Student: A tyrosine sits on a helix at this site, beside a methionine and near loops carrying acidic side chains. The target is the guanine nucleotide exchange factor MSS4 from Chironomini, and the design is a 90-residue minibinder.

Target: MEVKDFSNEITEDQKNRNKIRCQYCNCLILNSASAHYTDIVFSLPLVHQKRSKSIDDLDTEEFNQYWMIEDMYTFENIGFSNTVGDYKYLICADCEMGPFGYHDLKDKKCYLALKRVKYEN

Starting binder: QLITEEEYEEFKEALRQAQKFFRKIKENGINSLSEEEIKILKELYKEMMEISFEFEDENESKEDYIKRFNALEEIKKKFEYIANRLGLNQ

Predicted complex (target, then binder):
């Protein structure tokens, strides 16, 4: 398994150094300094081209590095997919690719996996 | 009675359109808005998010859908109005 070092993407005060973009259509998701780095473990469904109905039997991939967002006005582009339990998965609103994160219905926060987005350099 | 596939797709399209209008305003026009208009924009966005989280997808009853879709369409129209007034819908 490839271990990716994100230290260059995380500022000293634990924010995203660079703009965050969709890996597929390159649309802007978040401006710099708008999300907080957090260590949490959460599994996201594998990326799919299109979903018509349900994701109940989807395979998942575990991640342990997330961008946390409390203020949803911060997003430049965010879409939602199916609700599974206490979570709604987050997708690109423009191309519908993802999920690249989740919204936790209990704490009202959004989390984007560092490995499922790309960064403006 | 549950919603049809057509109704489900109509809800998703309305949500996509509402988010596009909101994004245009935020990217290109928010500095042209008064504090009162920004407050209204935030309240509408919060309501849109609540509507989206409460939508039960294919399991949505027709009764709940009628209320929810109408509320979403009103929000979309308000975002569209603001974007039009700011000259952003070209």
């Amino acid at each position: 398994m490839e271990v990716k070092d994100f230290s260059n993407e995380i500022t000293e005060d634990q924010k995203n150094r660079n703009k965050i973009r969709c890996q597929y259509c390159n649309c802007l998701i978040l401006n710099s300094a708008s999300a907080h780095y957090t260590d949490i473990v959460f599994s996201l469904p594998l990326v799919h081209q299109k979903r018509s109905k349900s994701i109940d039997d989807l395979d998942t991939e575990e991640f342990n590095q997330y961008w946390m967002i409390e203020d949803m006005y911060t997003f430049e582009n965010i879409g939602f997919s199916n609700t599974v339990g206490d979570y709604k998965y987050l997708i690109c609103a423009d191309c519908e690719m993802g999920p690249f994160g989740y919204h936790d219905l209990k704490d009202k926060k959004c989390y984007l996996a560092l490995k499922r987005v790309k960064y403006e350099n | 009675q549950l919603i049809t596939e057509e109704e489900y797709e109509e809800f998703k399209e309305a949500l996509r359109q509402a988010q596009k209008f909101f994004r245009k305003i935020k990217e290109n026009g928010i500095n042209s808005l008064s504090e009162e208009e920004i407050k209204i924009l935030k309240e509408l966005y919060k309501e849109m998010m609540e509507i989206s989280f409460e939508f039960e997808d294919e399991n949505e009853s027709k009764e709940d859908y009628i209320k929810r879709f109408n509320a979403l369409e009103e929000i979309k129209k308000k975002f569209e109005y603001i974007a039009n007034r700011l000259g952003l819908n070209q």

How do they meet?

Tutor: Every structure and every effect on binding here is a computational prediction, with nothing measured. That tyrosine is the target's Y73, and the binder's F22, K26, K42 and Y45 gather around it. The binder's M49 and F53 cover the target's M72 and F80, while its R16 and R23 form salt bridges with the target's E96 and D94, respectively. Each round makes replacements in the best binder so far, called the reference.

Student: What's the likely effect of R23E with F53D?

Tutor: A loss in binding is predicted, and the model cannot place the variant reliably. The binder's R23 now becomes an acid beside the target's acidic E76 and D94. F53D puts a charge where a ring lay against the target's M72, F80 and H103. Either could plausibly do the damage.

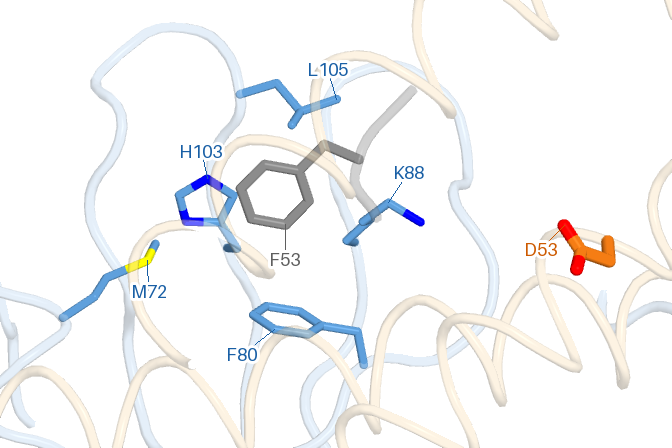
F53D overlaid on the earlier pose near the target's M72, F80 and H103, with the old side chain gray, the new one orange and target residues blue. Throughout, dashed lines are the polar contacts of just the one model drawn; the discussion ignores those that don't recur across predictions.

Student: Say we engineer in K42R, F55K and E58N. Gain, loss, or no real change?

Tutor: No real change is predicted, so the reference stays. The binder's position 42 loses its contact with the target's Y73, while N58, in a binder loop, gains a hydrogen bond to the target's G85 backbone. Position 55 still only grazes the target's K88.

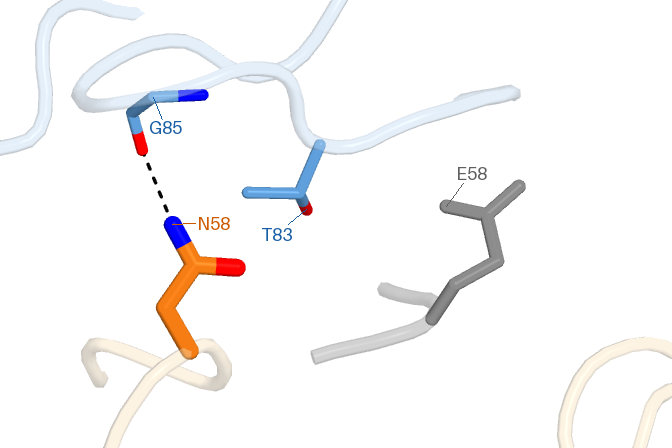
E58N near the target's T83 and G85, with the old binder overlaid on the new pose.

Student: What happens to affinity when R16D and R23Q are introduced?

Tutor: Predicted affinity falls, and no dependable pose emerges. Both arginines in the binder's first helix go, and neither aspartate nor glutamine can form their salt bridges with the target's E96 and D94. I infer that this acidic patch favors positive partners.

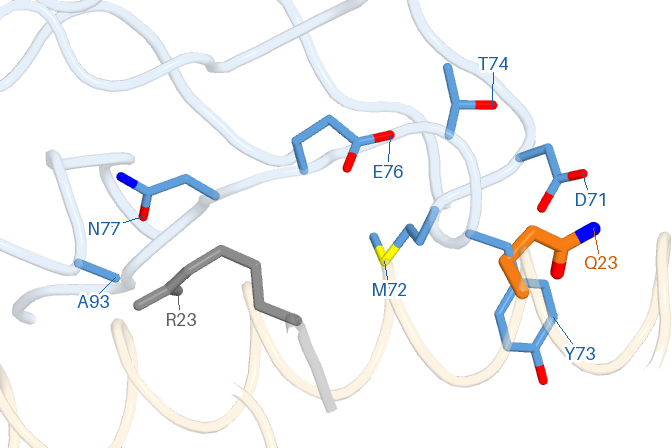
R23Q overlaid on the earlier pose near the target's Y73, E76, N77 and A93.

Student: Would the L41V, F55Q variant bind better or worse than the reference?

Tutor: Neither; it is predicted to be about the same and is not kept. Both new side chains only brush the target, but the pose shifts. The binder's S52 and E54 gain hydrogen bonds to the target's N82, while its F53 leaves the target's M72, F80 and H103. Those changes may offset each other.

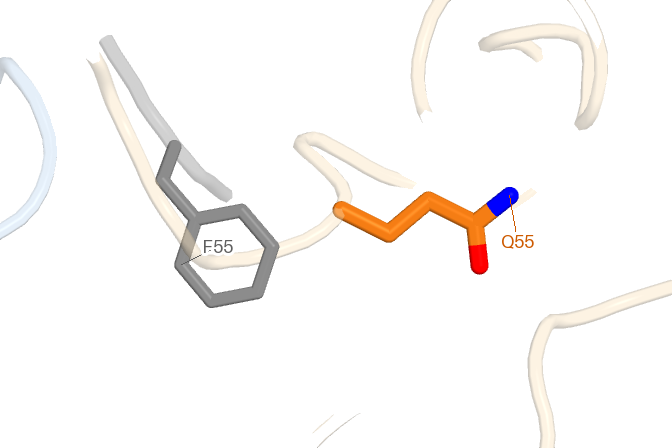
F55Q, with the old binder overlaid on the new pose and no target residue close enough to draw.

Student: What's the likely effect of E7D, K26L and E58D?

Tutor: The predicted effect is weaker binding, with the placement uncertain. The binder's E7 and E58 have no lasting target contacts in the reference, so suspicion falls on K26, which rests against the target's Y73 and hydrogen-bonds to its backbone. A leucine side chain cannot make that bond.

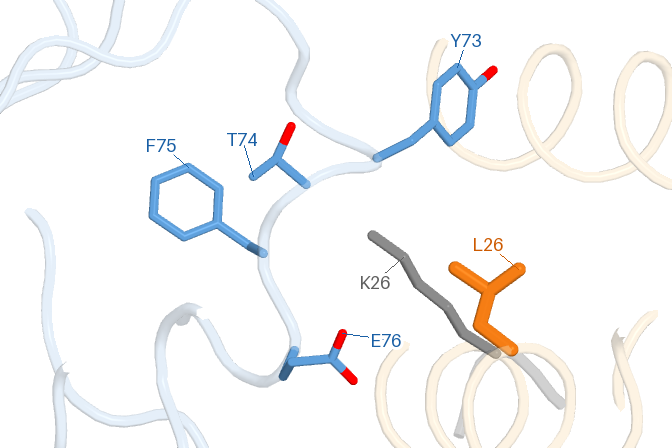
K26L overlaid on the earlier pose beside the target's Y73, T74, F75 and E76.

Student: Suppose we put in R16L, F53W and E58Q. Gain, loss, or no real change?

Tutor: A predicted loss, without a trustworthy pose. Leucine removes the binder's salt bridge to the target's E96. Tryptophan keeps position 53 aromatic but may be too bulky against the target's M72 and F80. This round cannot separate those explanations.

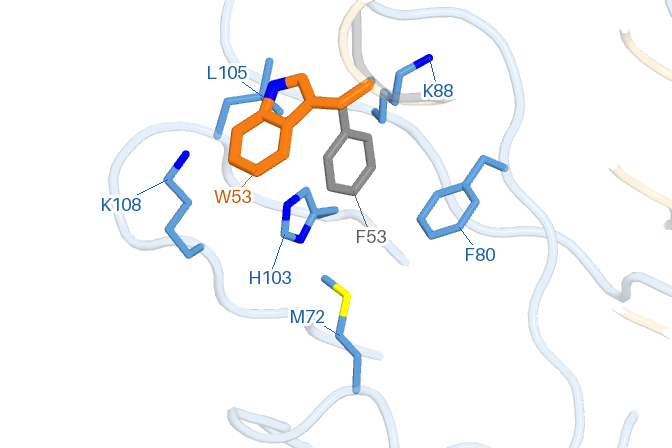
F53W overlaid on the earlier pose among the target's M72, F80, K88 and H103.

Student: How does affinity respond to R16H, F22A and E58D?

Tutor: It is expected to fall, and the binder finds no clear position. Histidine is shorter than arginine and mostly neutral, so probably a poor partner for the target's E96. Alanine also removes the binder ring that lies against the target's Y73.

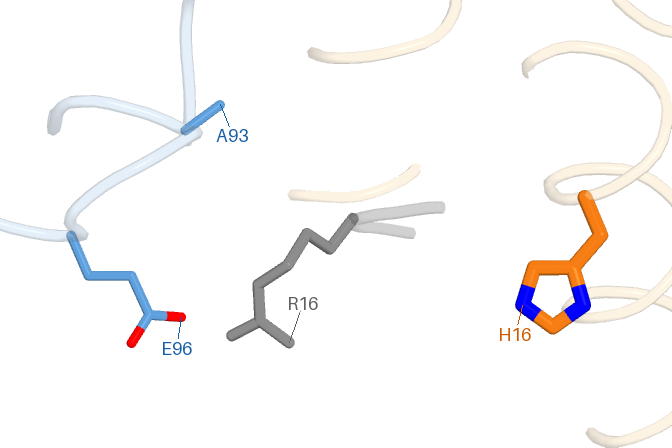
R16H overlaid on the earlier pose near the target's A93 and E96.

Student: Would Y8H with E43K bind better or worse?

Tutor: Worse than the reference, by prediction, and the docking is unresolved. The contacts don't explain it: in the reference, the binder's Y8 only skims the target's N82, and its E43 has no regular partner.

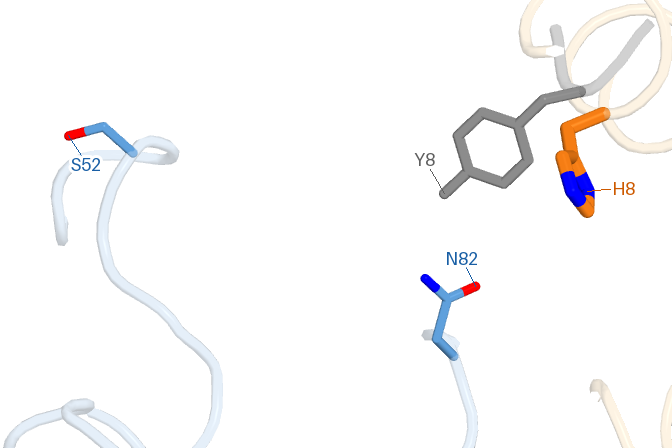
Y8H near the target's S52 and N82.

Student: What's the likely effect of R23G with Y45F?

Tutor: A loss in binding is expected, again with no convincing pose. Glycine removes the binder's salt bridge to the target's D94 and tends to destabilize helices. Y45F keeps the ring that meets the target's M72 and Y73, so R23G seems the likelier cause, though it isn't isolated.

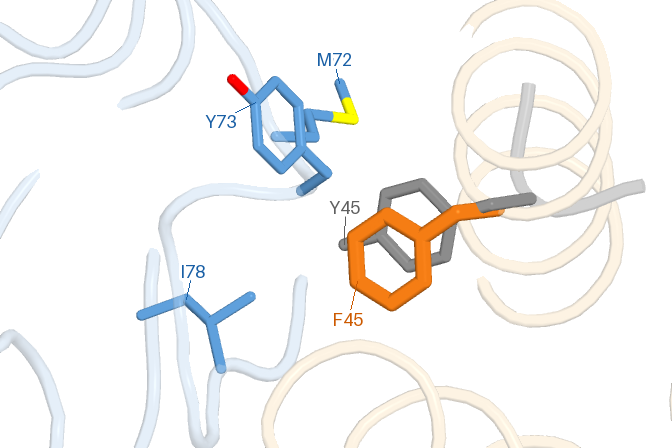
Y45F near the target's M72, Y73 and I78.

Student: Say we engineer in K12R, E56D and D57S. Gain, loss, or no real change?

Tutor: A large predicted gain, and this becomes the reference. None of these positions had a firm contact before. Now the pose shifts, and the binder's R12 forms a salt bridge with the target's E96. In the binder's loop, D56 lies against the target's N82 and hydrogen-bonds to the T83 backbone, while S57 hydrogen-bonds to N82. Short polar side chains seem to suit that target loop, but the credit belongs to the set.

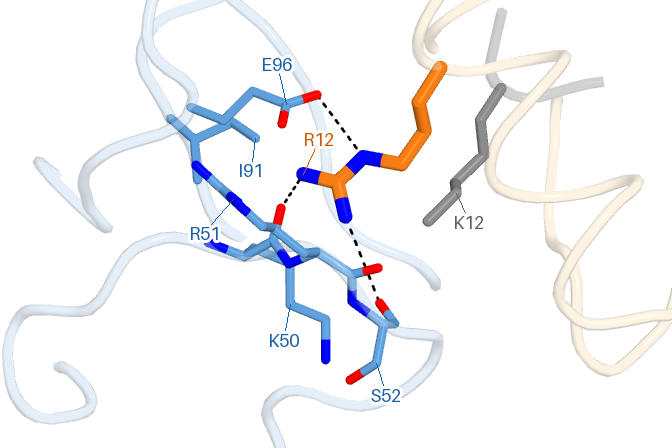
K12R near the target's K50, R51, I91 and E96.

Student: What happens to affinity with Y45K and F53Y?

Tutor: Modelled affinity rises, and both carry forward. The binder's Y45 hydrogen-bonded to the target's F75 backbone; K45 reaches the backbones of both F75 and E76, as suits a flexible hydrogen-bond donor. The binder's Y53 keeps the ring's contacts with the target's M72, F80, K88 and H103, and adds a hydrogen bond to H103.

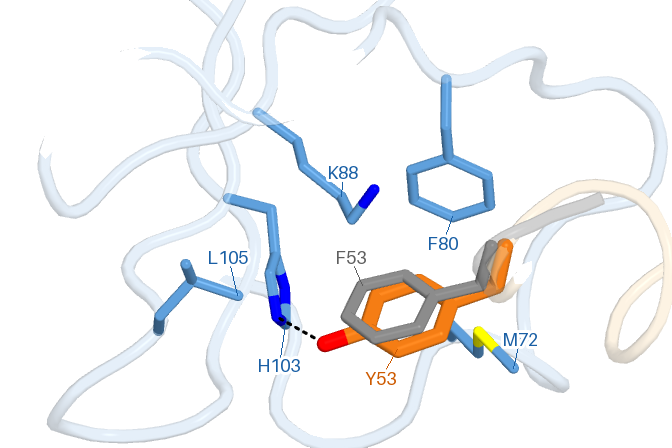
F53Y among the target's M72, F80, K88 and H103.

Student: Would a variant with E9D, R12P and R16H bind better or worse?

Tutor: Far worse than the reference, the prediction says. The binder's D9 gains a salt bridge with the target's R51, but both arginine bridges to the target's E96 vanish. P12 hardly reaches that glutamate, and H16 rests on the target's D94 instead. Proline may also distort the binder's first helix.

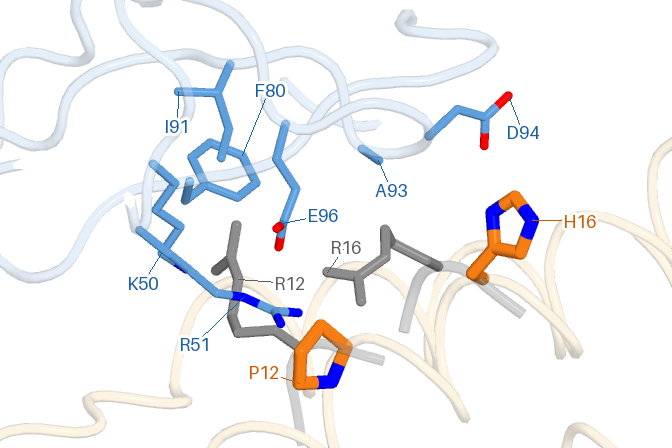
R12P and R16H near the target's R51, D94 and E96.

Student: What's the likely effect of E13K, I38L and N59T?

Tutor: Likely no real change, and the reference stands. None of these binder positions holds a contact with the target before or after, which probably explains why even a charge reversal passes unnoticed.

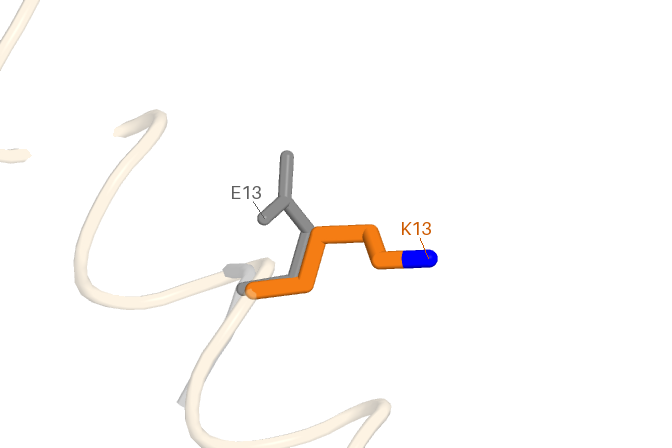
E13K, with no target residue close enough to draw.

Student: And if we build in R12K, Y53V and E58D: gain, loss, or no real change?

Tutor: A loss, as computed. The binder's K12 still bridges to the target's E96, and its D58 gains a hydrogen bond to the target's N82. V53 still touches the target's M72 and F80, but loses its packing on K88 and all contact with H103. I suspect valine is too small to fill the site.

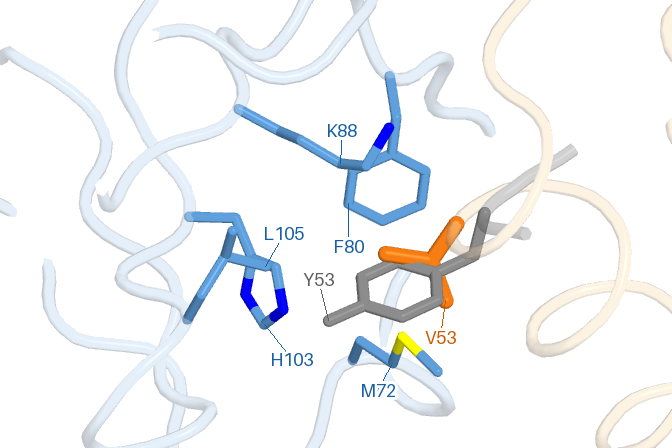
Y53V near the target's M72, F80, K88 and H103.

Student: What do I38L, I40L and Y53F do to affinity?

Tutor: Predicted affinity holds steady, so the reference is unchanged. The binder's two leucines stay clear of the target, like the isoleucines before them. F53 keeps the ring's packing and gives up only the hydrogen bond to the target's H103. The ring therefore seems to matter more than the hydroxyl.

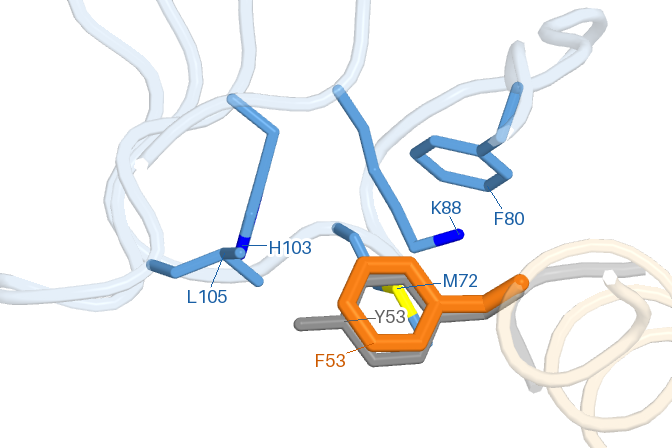
Y53F among the target's M72, F80, K88 and H103.

Student: Would L15R with D64E bind better or worse?

Tutor: It is predicted to bind worse. The binder's R15 gains a salt bridge with the target's E96, where leucine had no contact, and position 64 stays out of the interface. The binder's R23 slips off the target's C27. Another arginine may crowd the binder's R12 and R16, but the contacts don't settle it.

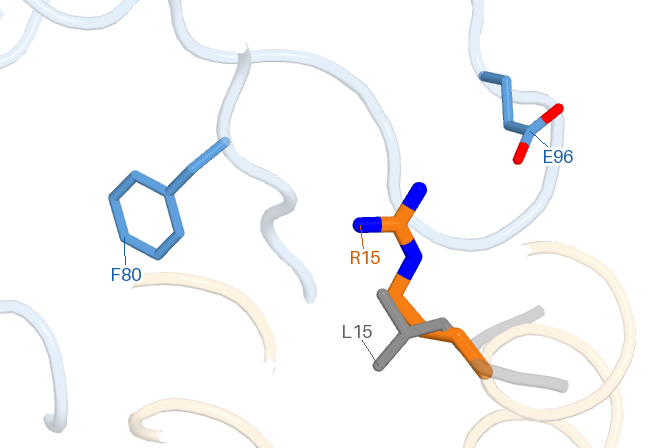
L15R near the target's F80 and E96.

Student: What's the likely effect of E5K, E9V and Y53F?

Tutor: Likely little difference, and none is adopted. The binder loses E5's contact with the target's K53 and E9's faint touch on the target's R51. Its F53 again keeps the packing without the hydrogen bond to the target's H103. All these contacts look dispensable.

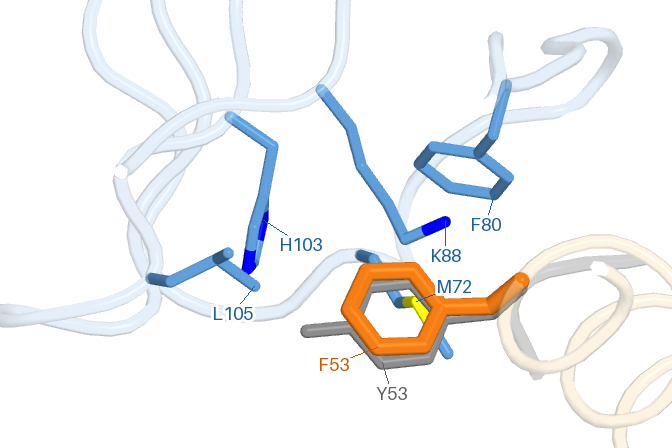
Y53F beside the target's M72, F80, H103 and L105.

Student: Say we introduce K26Q, L41Y and S52D. Gain, loss, or no real change?

Tutor: A predicted gain, making this the reference. The binder's Q26 trades lysine's salt bridge with the target's E76 for hydrogen bonds to E76, including its backbone, and N77; an amide can both donate and accept. The binder's D52 lies against the target's F80 and hydrogen-bonds to its backbone, where serine only came close. Y41 makes no lasting contact, so the other two seem likelier contributors.

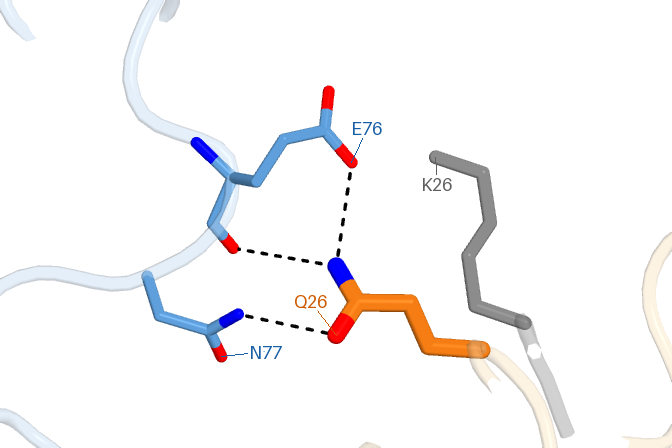
K26Q beside the target's E76 and N77.

Student: Which design comes out best overall?

Tutor: That one, carrying K12R, K26Q, L41Y, Y45K, S52D, F53Y, E56D and D57S. It is predicted to bind far better than the start, with a confidently modelled interface.

Final binder: QLITEEEYEEFREALRQAQKFFRKIQENGINSLSEEEIKIYKELKKEMMEIDYEFDSENESKEDYIKRFNALEEIKKKFEYIANRLGLNQ

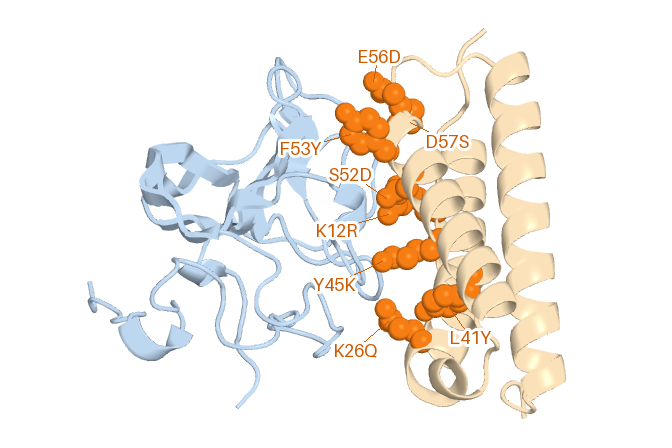
The whole final complex, with the target pale blue, the binder pale orange and side chains that differ from the start as orange spheres.

Student: So what does this target want from a binder?

Tutor: The predictions favor positive side chains at binder positions 12 and 16, facing the target's E96, and at 23, facing its D94. They favor phenylalanine or tyrosine at binder position 53, against the target's M72, F80, K88 and H103, with the binder's K46, M49 and E50 covering the target's Y73.

Along the target's loops, they favor hydrogen bonding: the binder's Q26 and K45 toward the stretch from F75 to N77, its D52 toward F80, and its short polar D56 and S57 toward N82.

The replacements came in groups, so individual blame is inferred. Still, the predictions argue against removing the binder's R16 or R23, placing proline at 12 or leucine at 26, adding arginine at 15, or swapping the ring at 53 for a small or acidic side chain.